Design review of a nanobody against a Roseibacillus Kazal-like protein

The target, a Kazal-like domain-containing protein from Roseibacillus sp., or possibly one domain of it: MAAAAGVNILQQGKCLLEGECNTNADCDAADYCFSEDGCNRQGVCQPRPQFCTREFRPVCGCDGRTYSNACAAARAGVNVASEGECPLVRGP

The starting nanobody (VHH): QVQLVESGGGLVQVGGSLRLSCVVSGSISYIYMIGWYRQAPGKRREMVADIIDDGSTIYAGSVKGRFTISRDNAKKTSYLQMNNVKPEDTGVYYCRLMSAGIYWGQGTQVTVSS

Predicted starting complex, target first:
């Protein structure tokens, strides 16, 4: 845990440090609960990007949807589960 | 692993200048966007400037004309030149990299004093 202000980061279901979050509901509407370590993890409120280019570099969001690029996922308030398009549940 | 290391933060007087650097290291195939965000105590982290792989730049209105973002793709580095700084520019400045994923640095403190 990286406690910059001397306030300890606690496990899920405990006190959150300033700016920390468990879900997007813990953040202002212009922010989302960002986690770089994957889905369903405690995160830090980060701004949603206001602008994205149309470049196609798809990512799979933690909501199971494919996004055209990481910016598009972040704009939707969704963390990236993996690079590339989402795998099919049971593909061909 | 991808690591972002910010440097250049510190104390600067109102009207002064400061240059921030963000060096990207580790396994990364492509840098789509790299930019700077800042967070003052008790406030949301906000976009300051972004630069895209085609050289296009995006600035928050509050810094346009005073700050300049650039990138050196060979060195995997982004720079933020901060000129004519104001007290409201005080905060922790974070480098953010966007490629297949989104990565954040640990931040560098900038304090504007009168």
């Amino acid at each position: 845990m990286a406690a910059a202000a001397g306030v300890n980061i606690l496990q899920q279901g405990k006190c959150l440090l300033e700016g920390e979050c468990n879900t997007n509901a813990d953040c202002d509407a212009a922010d989302y609960c960002f986690s770089e370590d994957g889905c369903n993890r405690q995160g830090v409120c980060q701004p949603r990007p206001q602008f994205c280019t149309r470049e196609f570099r798809p990512v799979c969001g933690c909501d199971g949807r494919t996004y055209s690029n990481a910016c598009a996922a972040a704009r939707a308030g969704v963390n990236v589960a993996s690079e590339g398009e989402c795998p099919l549940v049971r593909g061909p | 692993q991808v690591q972002l290391v910010e440097s250049g933060g510190g104390l600067v007087q109102v009207g002064g200048s400061l240059r921030l650097s963000c060096v990207v290291s580790g396994s990364i195939s492509y840098i789509y966007m790299i930019g700077w965000y800042r967070q003052a105590p008790g406030k949301r982290r906000e976009m300051v400037a972004d630069i895209i792989d085609d050289g296009s730049t995006i600035y928050a209105g509050s810094v346009k004309g005073r700050f300049t973002i650039s990138r050196d793709n060979a060195k995997k580095t982004s720079y933020l030149q901060m000129n004519n700084v104001k007290p409201e520019d005080t905060g922790v400045y974070y480098c953010r990299l966007m490629s297949a994923g989104i990565y954040w640095g640990q931040g560098t403190q900038v304090t504007v004093s009168s």

Residues are numbered sequentially along each chain, not by an antibody scheme. All structures and binding effects here came from computation rather than measurement.

Much of the site lay along a target loop running from Pro49 to Arg57. The starting nanobody's CDR1 and CDR2 loops met it at Phe51, Thr53, Glu55 and Arg57, while CDR3 reached the target's Phe34, Pro49, Cys71 and Glu83. The framework also took part, contacting the target's Phe34, Gln46 and Pro47 and the acidic pair Asp28 and Asp31. Each design was made by editing the running best, initially the starting nanobody, and was compared with it.

The first design changed methionine 98 to valine and alanine 100 to glutamate, both in CDR3, and computed binding went down. Met98 had rested against the target's Pro49 and Cys71, and Ala100 against its Glu83. The variant could not be placed reliably. A carboxylate beside Glu83 may have been repelled, and valine may have been too short, but the two effects were not separated.

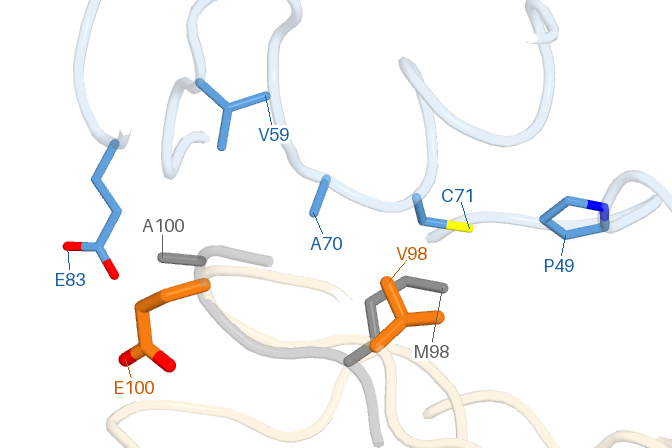
Methionine 98 to valine and alanine 100 to glutamate, with old side chains in gray, new ones in orange, and target residues including Pro49, Cys71 and Glu83 in blue. Throughout, dashed lines are the polar contacts of just the one model drawn; only those that persist from model to model count as bonds in the text.

Tyrosine 30 to leucine in CDR1, with tyrosine 103 to aspartate in CDR3, lowered computed binding. Tyr30 had lain against the target's Arg57, while Tyr103 had no consistent partner. With no dependable model of the new complex, it was unclear which edit mattered.

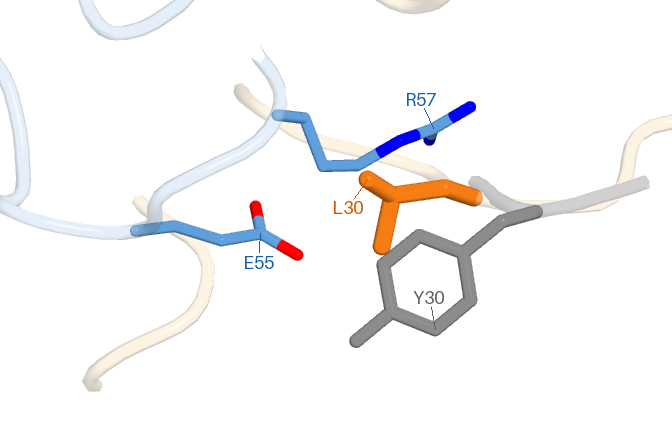
Tyrosine 30 to leucine, beside the target's Glu55 and Arg57.

When isoleucine 58 in CDR2 was changed to asparagine, computed binding fell. Ile58 had made a nonpolar contact with the target's Phe51, and the variant's position on the target was uncertain. A polar amide was probably a poorer partner for the phenyl ring.

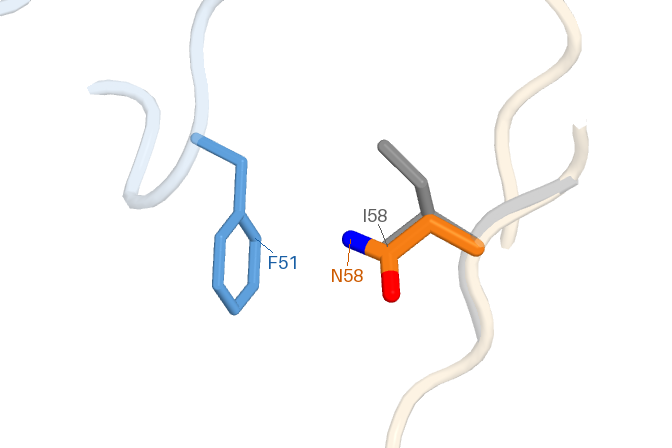
Isoleucine 58 to asparagine, overlaid on the earlier design's pose beside the target's Phe51.

Methionine 33 to glutamine in CDR1, together with alanine 100 to phenylalanine in CDR3, raised computed binding greatly. Met33 had made no lasting contact, whereas Gln33 hydrogen-bonded to the backbone of the target's Phe51 and Thr53 and lay against Cys52. Glutamine is about as long as methionine, but its amide can both donate and accept hydrogen bonds, which suits the exposed backbone of a loop. Phe100 kept alanine's contact with the target's Glu83 and also reached Arg57, whose flat, charged tip is a good partner for an aromatic ring. Either edit or both could have supplied the gain, and both were carried forward in the new running best.

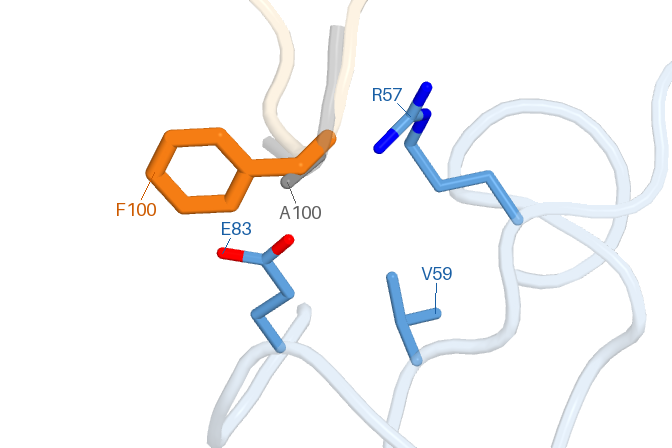
Alanine 100 to phenylalanine, among the target's Arg57, Val59 and Glu83.

Isoleucine 58 to asparagine was tried again on this background, and computed binding dropped sharply. Ile58 had still been in contact with the target's Phe51, and again the variant had no trustworthy placement. Gln33 and Phe100 evidently had not made the isoleucine dispensable.

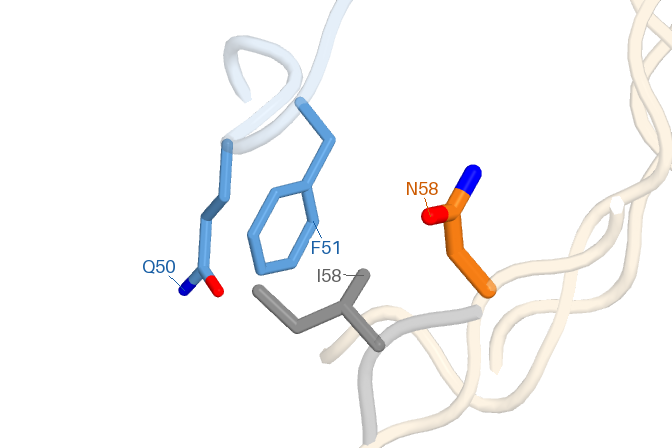
Isoleucine 58 to asparagine, near the target's Gln50 and Phe51.

Changing isoleucine 58 to tyrosine sent computed binding far down. In principle a ring could have stacked with the target's Phe51, but no well-defined complex emerged. Together with the asparagine results, this suggested a preference for a compact aliphatic side chain here.

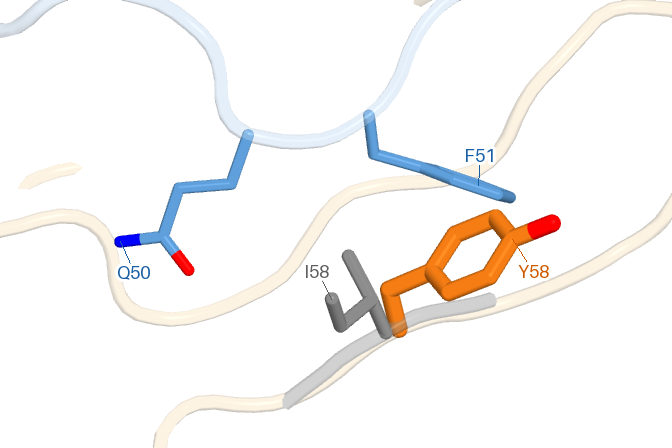
Isoleucine 58 to tyrosine, overlaid on the earlier design's pose near the target's Gln50 and Phe51.

With isoleucine 52 to proline and threonine 57 to proline, both in CDR2, computed binding went down. Pro52 kept isoleucine's contacts with the target's Phe51 and Thr53, while Pro57 lost threonine's faint contact with Phe51. In CDR1, Gln33 gained a contact with Phe51 and Tyr32 lost one with Thr53. Proline restricts the backbone and removes an amide hydrogen, so the pair may have altered how the binder's loops sat.

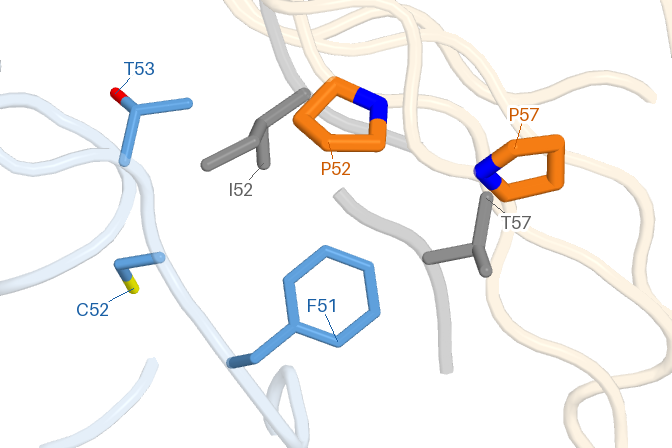
Isoleucine 52 to proline and threonine 57 to proline, with the target's Phe51, Cys52 and Thr53.

Serine 56 to tryptophan, in CDR2, brought a large fall in computed binding. The serine had only grazed the target's Phe51, and the variant could not be docked with confidence. There may have been too little room for an indole ring at this edge of the interface.

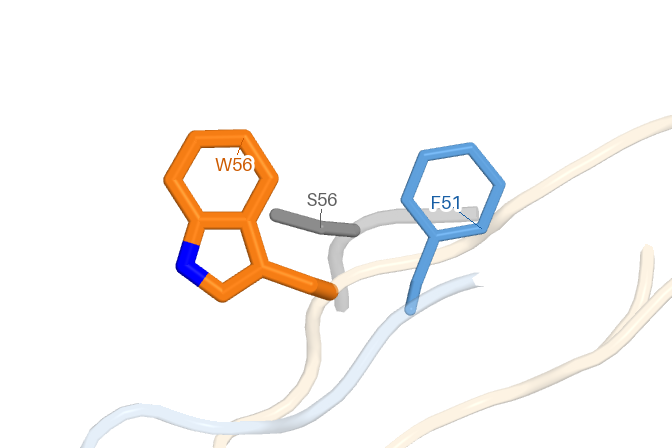
Serine 56 to tryptophan, beside the target's Phe51.

Another design changed tyrosine 32 to lysine in CDR1, and computed binding decreased. Tyr32 had spanned the target's Thr53, Glu55 and Arg57, with a hydrogen bond to Arg57. Lys32 kept the first two contacts and formed a salt bridge with Glu55, and the binder's Asp53 no longer sat close to that like-charged glutamate. All contact between position 32 and Arg57 was lost, however. The better charge pairing apparently did not repay the loss of a ring against the arginine.

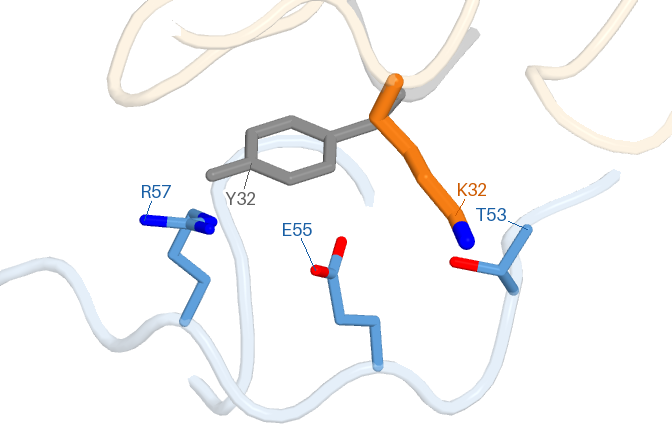
Tyrosine 32 to lysine, facing the target's Thr53, Glu55 and Arg57.

Methionine 98 to isoleucine, in CDR3, moved computed binding up. Methionine had touched the target's Pro49 and Cys71, and isoleucine touched only Cys71, so the contacts alone did not explain the gain. A branched, less flexible side chain may have fitted there at a lower cost in freedom of motion. Ile98 joined Gln33 and Phe100 in the running best.

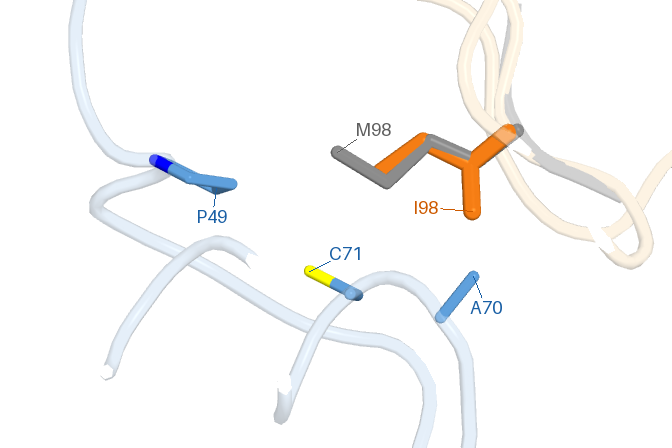
Methionine 98 to isoleucine, near the target's Pro49, Ala70 and Cys71.

Taking isoleucine 98 to valine reduced computed binding. Valine still met the target's Cys71. Elsewhere, the binder's Asp50 gained a contact with the target's Phe51, and the binder's Asp53 lost the hydrogen bond it had been making to the target's Thr53. Valine shares isoleucine's branching but is one carbon smaller, so it probably filled the space less well.

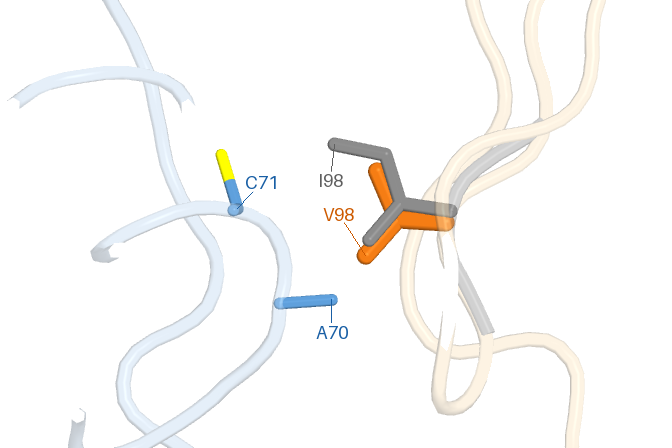
Isoleucine 98 to valine, beside the target's Ala70 and Cys71.

Serine 56 to asparagine left computed binding about level, and the edit was not kept. In the running best, Ser56 now sat against the target's Phe51, which asparagine only brushed. Set beside the tryptophan result, this suggested room for small polar residues but not for much bulk.

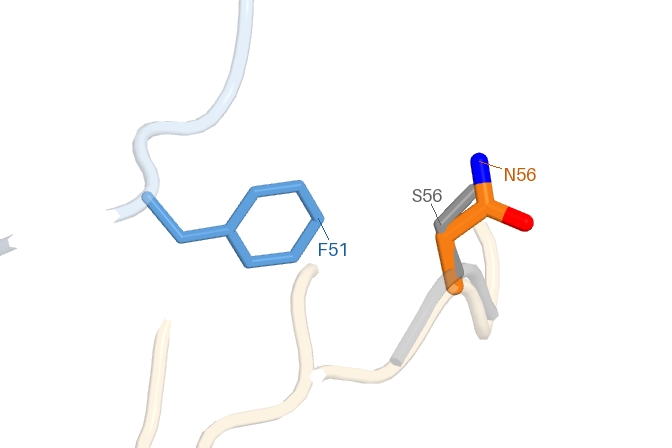
Serine 56 to asparagine, next to the target's Phe51.

After isoleucine 52 was changed to valine, computed binding was essentially unchanged. Valine preserved the contacts with the target's Phe51 and Thr53, so the extra carbon seemed to matter less here than at position 98. The running best retained Ile52.

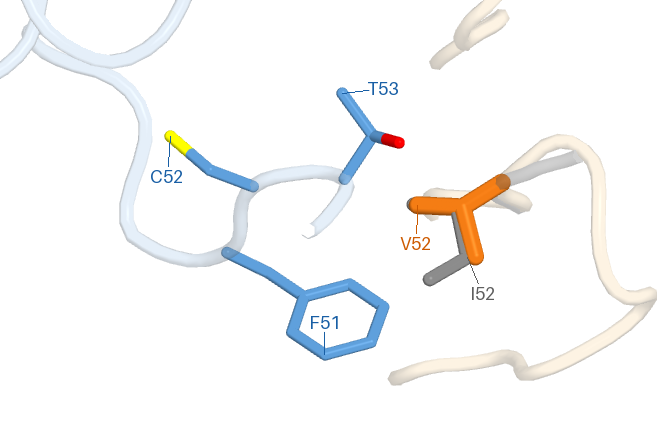
Isoleucine 52 to valine, with the target's Phe51, Cys52 and Thr53.

Isoleucine 52 to phenylalanine took computed binding down. The ring stayed on the target's Phe51 but touched Cys52 in place of Thr53, and the binder's Asp53 lost its hydrogen bond to that threonine. The larger side chain may have disturbed the fit of CDR2 around Thr53.

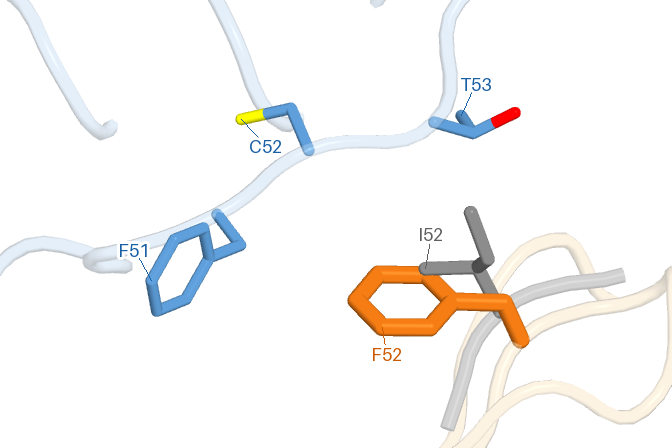
Isoleucine 52 to phenylalanine, with the target's Phe51, Cys52 and Thr53.

Glutamine 33 to isoleucine in CDR1 was paired with aspartate 50 to isoleucine in CDR2, and computed binding fell steeply. Gln33 had bonded to the target's backbone at Phe51 and Thr53, whereas Asp50 had only skimmed Phe51. No reliable complex was obtained. Isoleucine's side chain cannot form those hydrogen bonds, which was a plausible cause, although the edit at position 50 may have contributed.

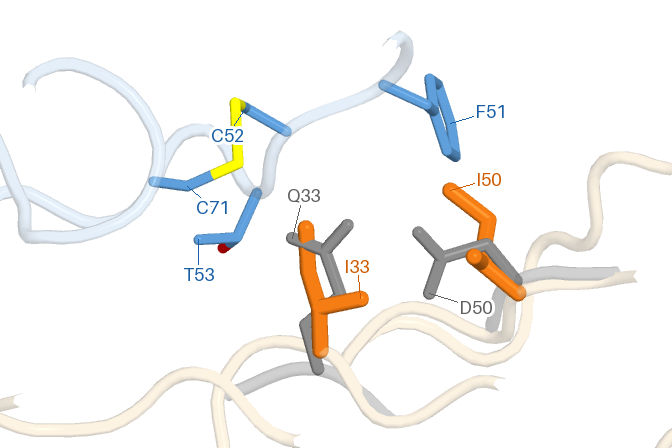
Glutamine 33 to isoleucine and aspartate 50 to isoleucine, overlaid on the earlier design's pose with the target's Phe51, Cys52, Thr53 and Cys71.

Tyrosine 32 to phenylalanine held computed binding roughly steady. The ring still covered the target's Thr53, Glu55 and Arg57, though the hydrogen bond to Arg57 was gone, and the binder's Gln33 picked up a contact with the target's Cys71. The ring thus appeared to matter more than the hydroxyl. Tyr32 stayed in the running best.

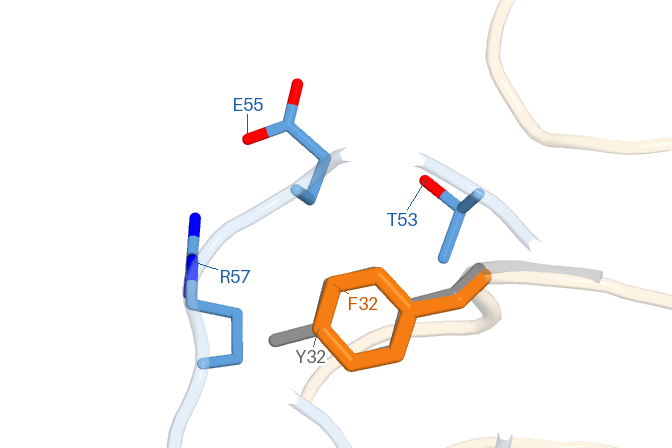
Tyrosine 32 to phenylalanine, facing the target's Thr53, Glu55 and Arg57.

Returning glutamine 33 to methionine while changing isoleucine 58 to asparagine lowered computed binding greatly. Met33 lacked glutamine's backbone hydrogen bonds and made only marginal contact with the target's Phe51 and Cys71. Asn58 did lie against Phe51, but the binder's Ile52 lost that ring and its Asp53 lost the hydrogen bond to the target's Thr53. The binder's Tyr30 gained a hydrogen bond to the target's Glu55 and a contact with Arg57, without making up the difference. Because Asn58 had been costly by itself, this design could not establish the worth of Gln33.

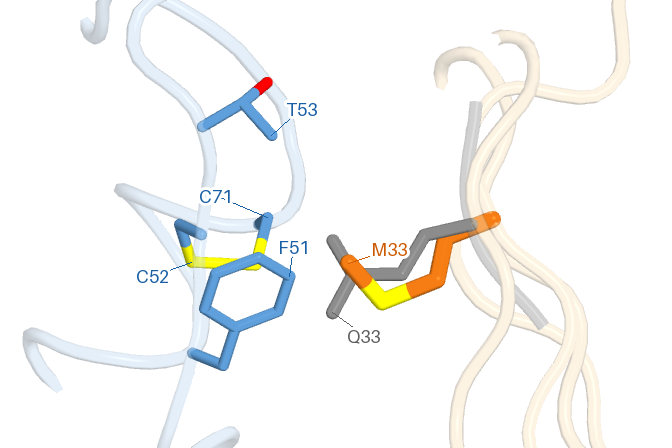
Glutamine 33 to methionine, among the target's Phe51, Cys52, Thr53 and Cys71.

With serine 99 changed to proline in CDR3, computed binding went far down. Ser99 had made only a glancing contact with the target's Ala70, and the variant's binding arrangement was unresolved. So light a contact hardly explained the fall. Proline may instead have distorted the backbone that positioned the neighboring Ile98 and Phe100.

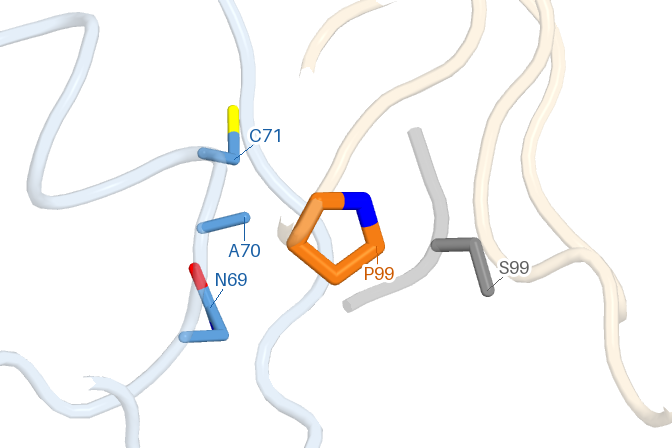
Serine 99 to proline, overlaid on the earlier design's pose near the target's Asn69, Ala70 and Cys71.

Tyrosine 32 to aspartate and glutamine 33 to glycine, adjacent in CDR1, produced a large drop in computed binding. Asp32 touched and hydrogen-bonded to the target's Thr53 but gave up tyrosine's contacts with Glu55 and Arg57, and Gly33 had no stable partner. The binder's Tyr30 came against Arg57, and its Asp53 exchanged the hydrogen bond to Thr53 for a simple contact. Loss of the ring, loss of the amide and a new negative charge near Glu55 could each have played a part.

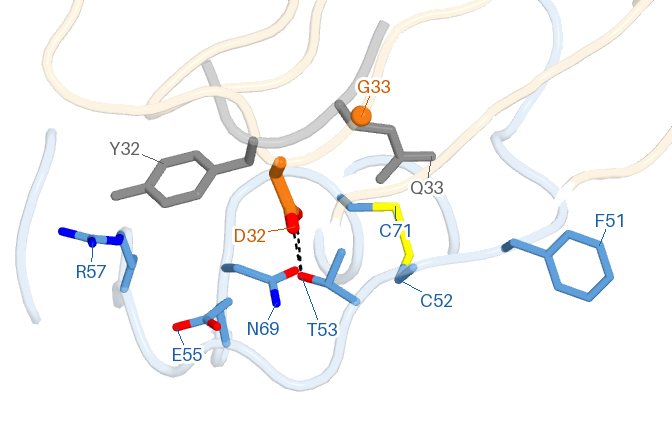
Tyrosine 32 to aspartate and glutamine 33 to glycine, with target residues including Phe51, Thr53, Glu55 and Arg57.

The best design overall carried methionine 33 to glutamine, methionine 98 to isoleucine and alanine 100 to phenylalanine. Its computed binding was far above that of the starting nanobody, and its interface was predicted with confidence.

Its sequence: QVQLVESGGGLVQVGGSLRLSCVVSGSISYIYQIGWYRQAPGKRREMVADIIDDGSTIYAGSVKGRFTISRDNAKKTSYLQMNNVKPEDTGVYYCRLISFGIYWGQGTQVTVSS

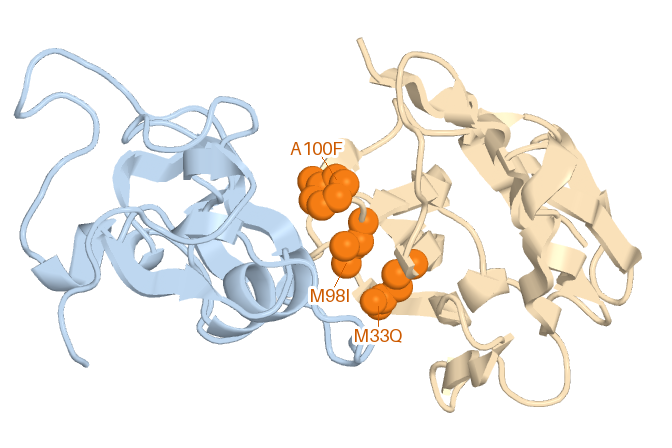
The whole final complex, with the target in pale blue, the binder in pale orange and the side chains that differ from the start as orange spheres.

The predictions favored a binder that engaged both the backbone and the side chains of the target loop from Phe51 to Arg57. In CDR1, that meant glutamine at 33 for the backbone hydrogen bonds, and tyrosine or phenylalanine at 32 to lie across the target's Thr53, Glu55 and Arg57. Around the target's Phe51, CDR2 did best with isoleucine at 58, isoleucine or valine at 52, and a small polar residue at 56. In CDR3, the preferred residues were isoleucine at 98, against the target's Cys71, and phenylalanine at 100, against its Arg57 and Glu83, although the benefit of Phe100 was never separated from that of Gln33.

The rest of the modeled interface was never edited, so its preferences remained untested. The binder's Arg44 formed salt bridges with the target's Asp28 and Asp31, and its Tyr37, Arg45 and Trp104 together covered the target's Phe34, Gln46 and Pro47. Its Ile102 met the target's Phe34, Ala70 and Ala74, and its Asp53 hydrogen-bonded to the target's Thr53 despite the nearby charge of Glu55.

The predictions disfavored large rings at binder positions 52, 56 and 58, asparagine at 58, lysine at 32, valine at 98 and proline at 99. Paired edits that put prolines into CDR2, removed Gln33, placed glutamate at 100 or replaced both Tyr30 and Tyr103 also lowered computed binding.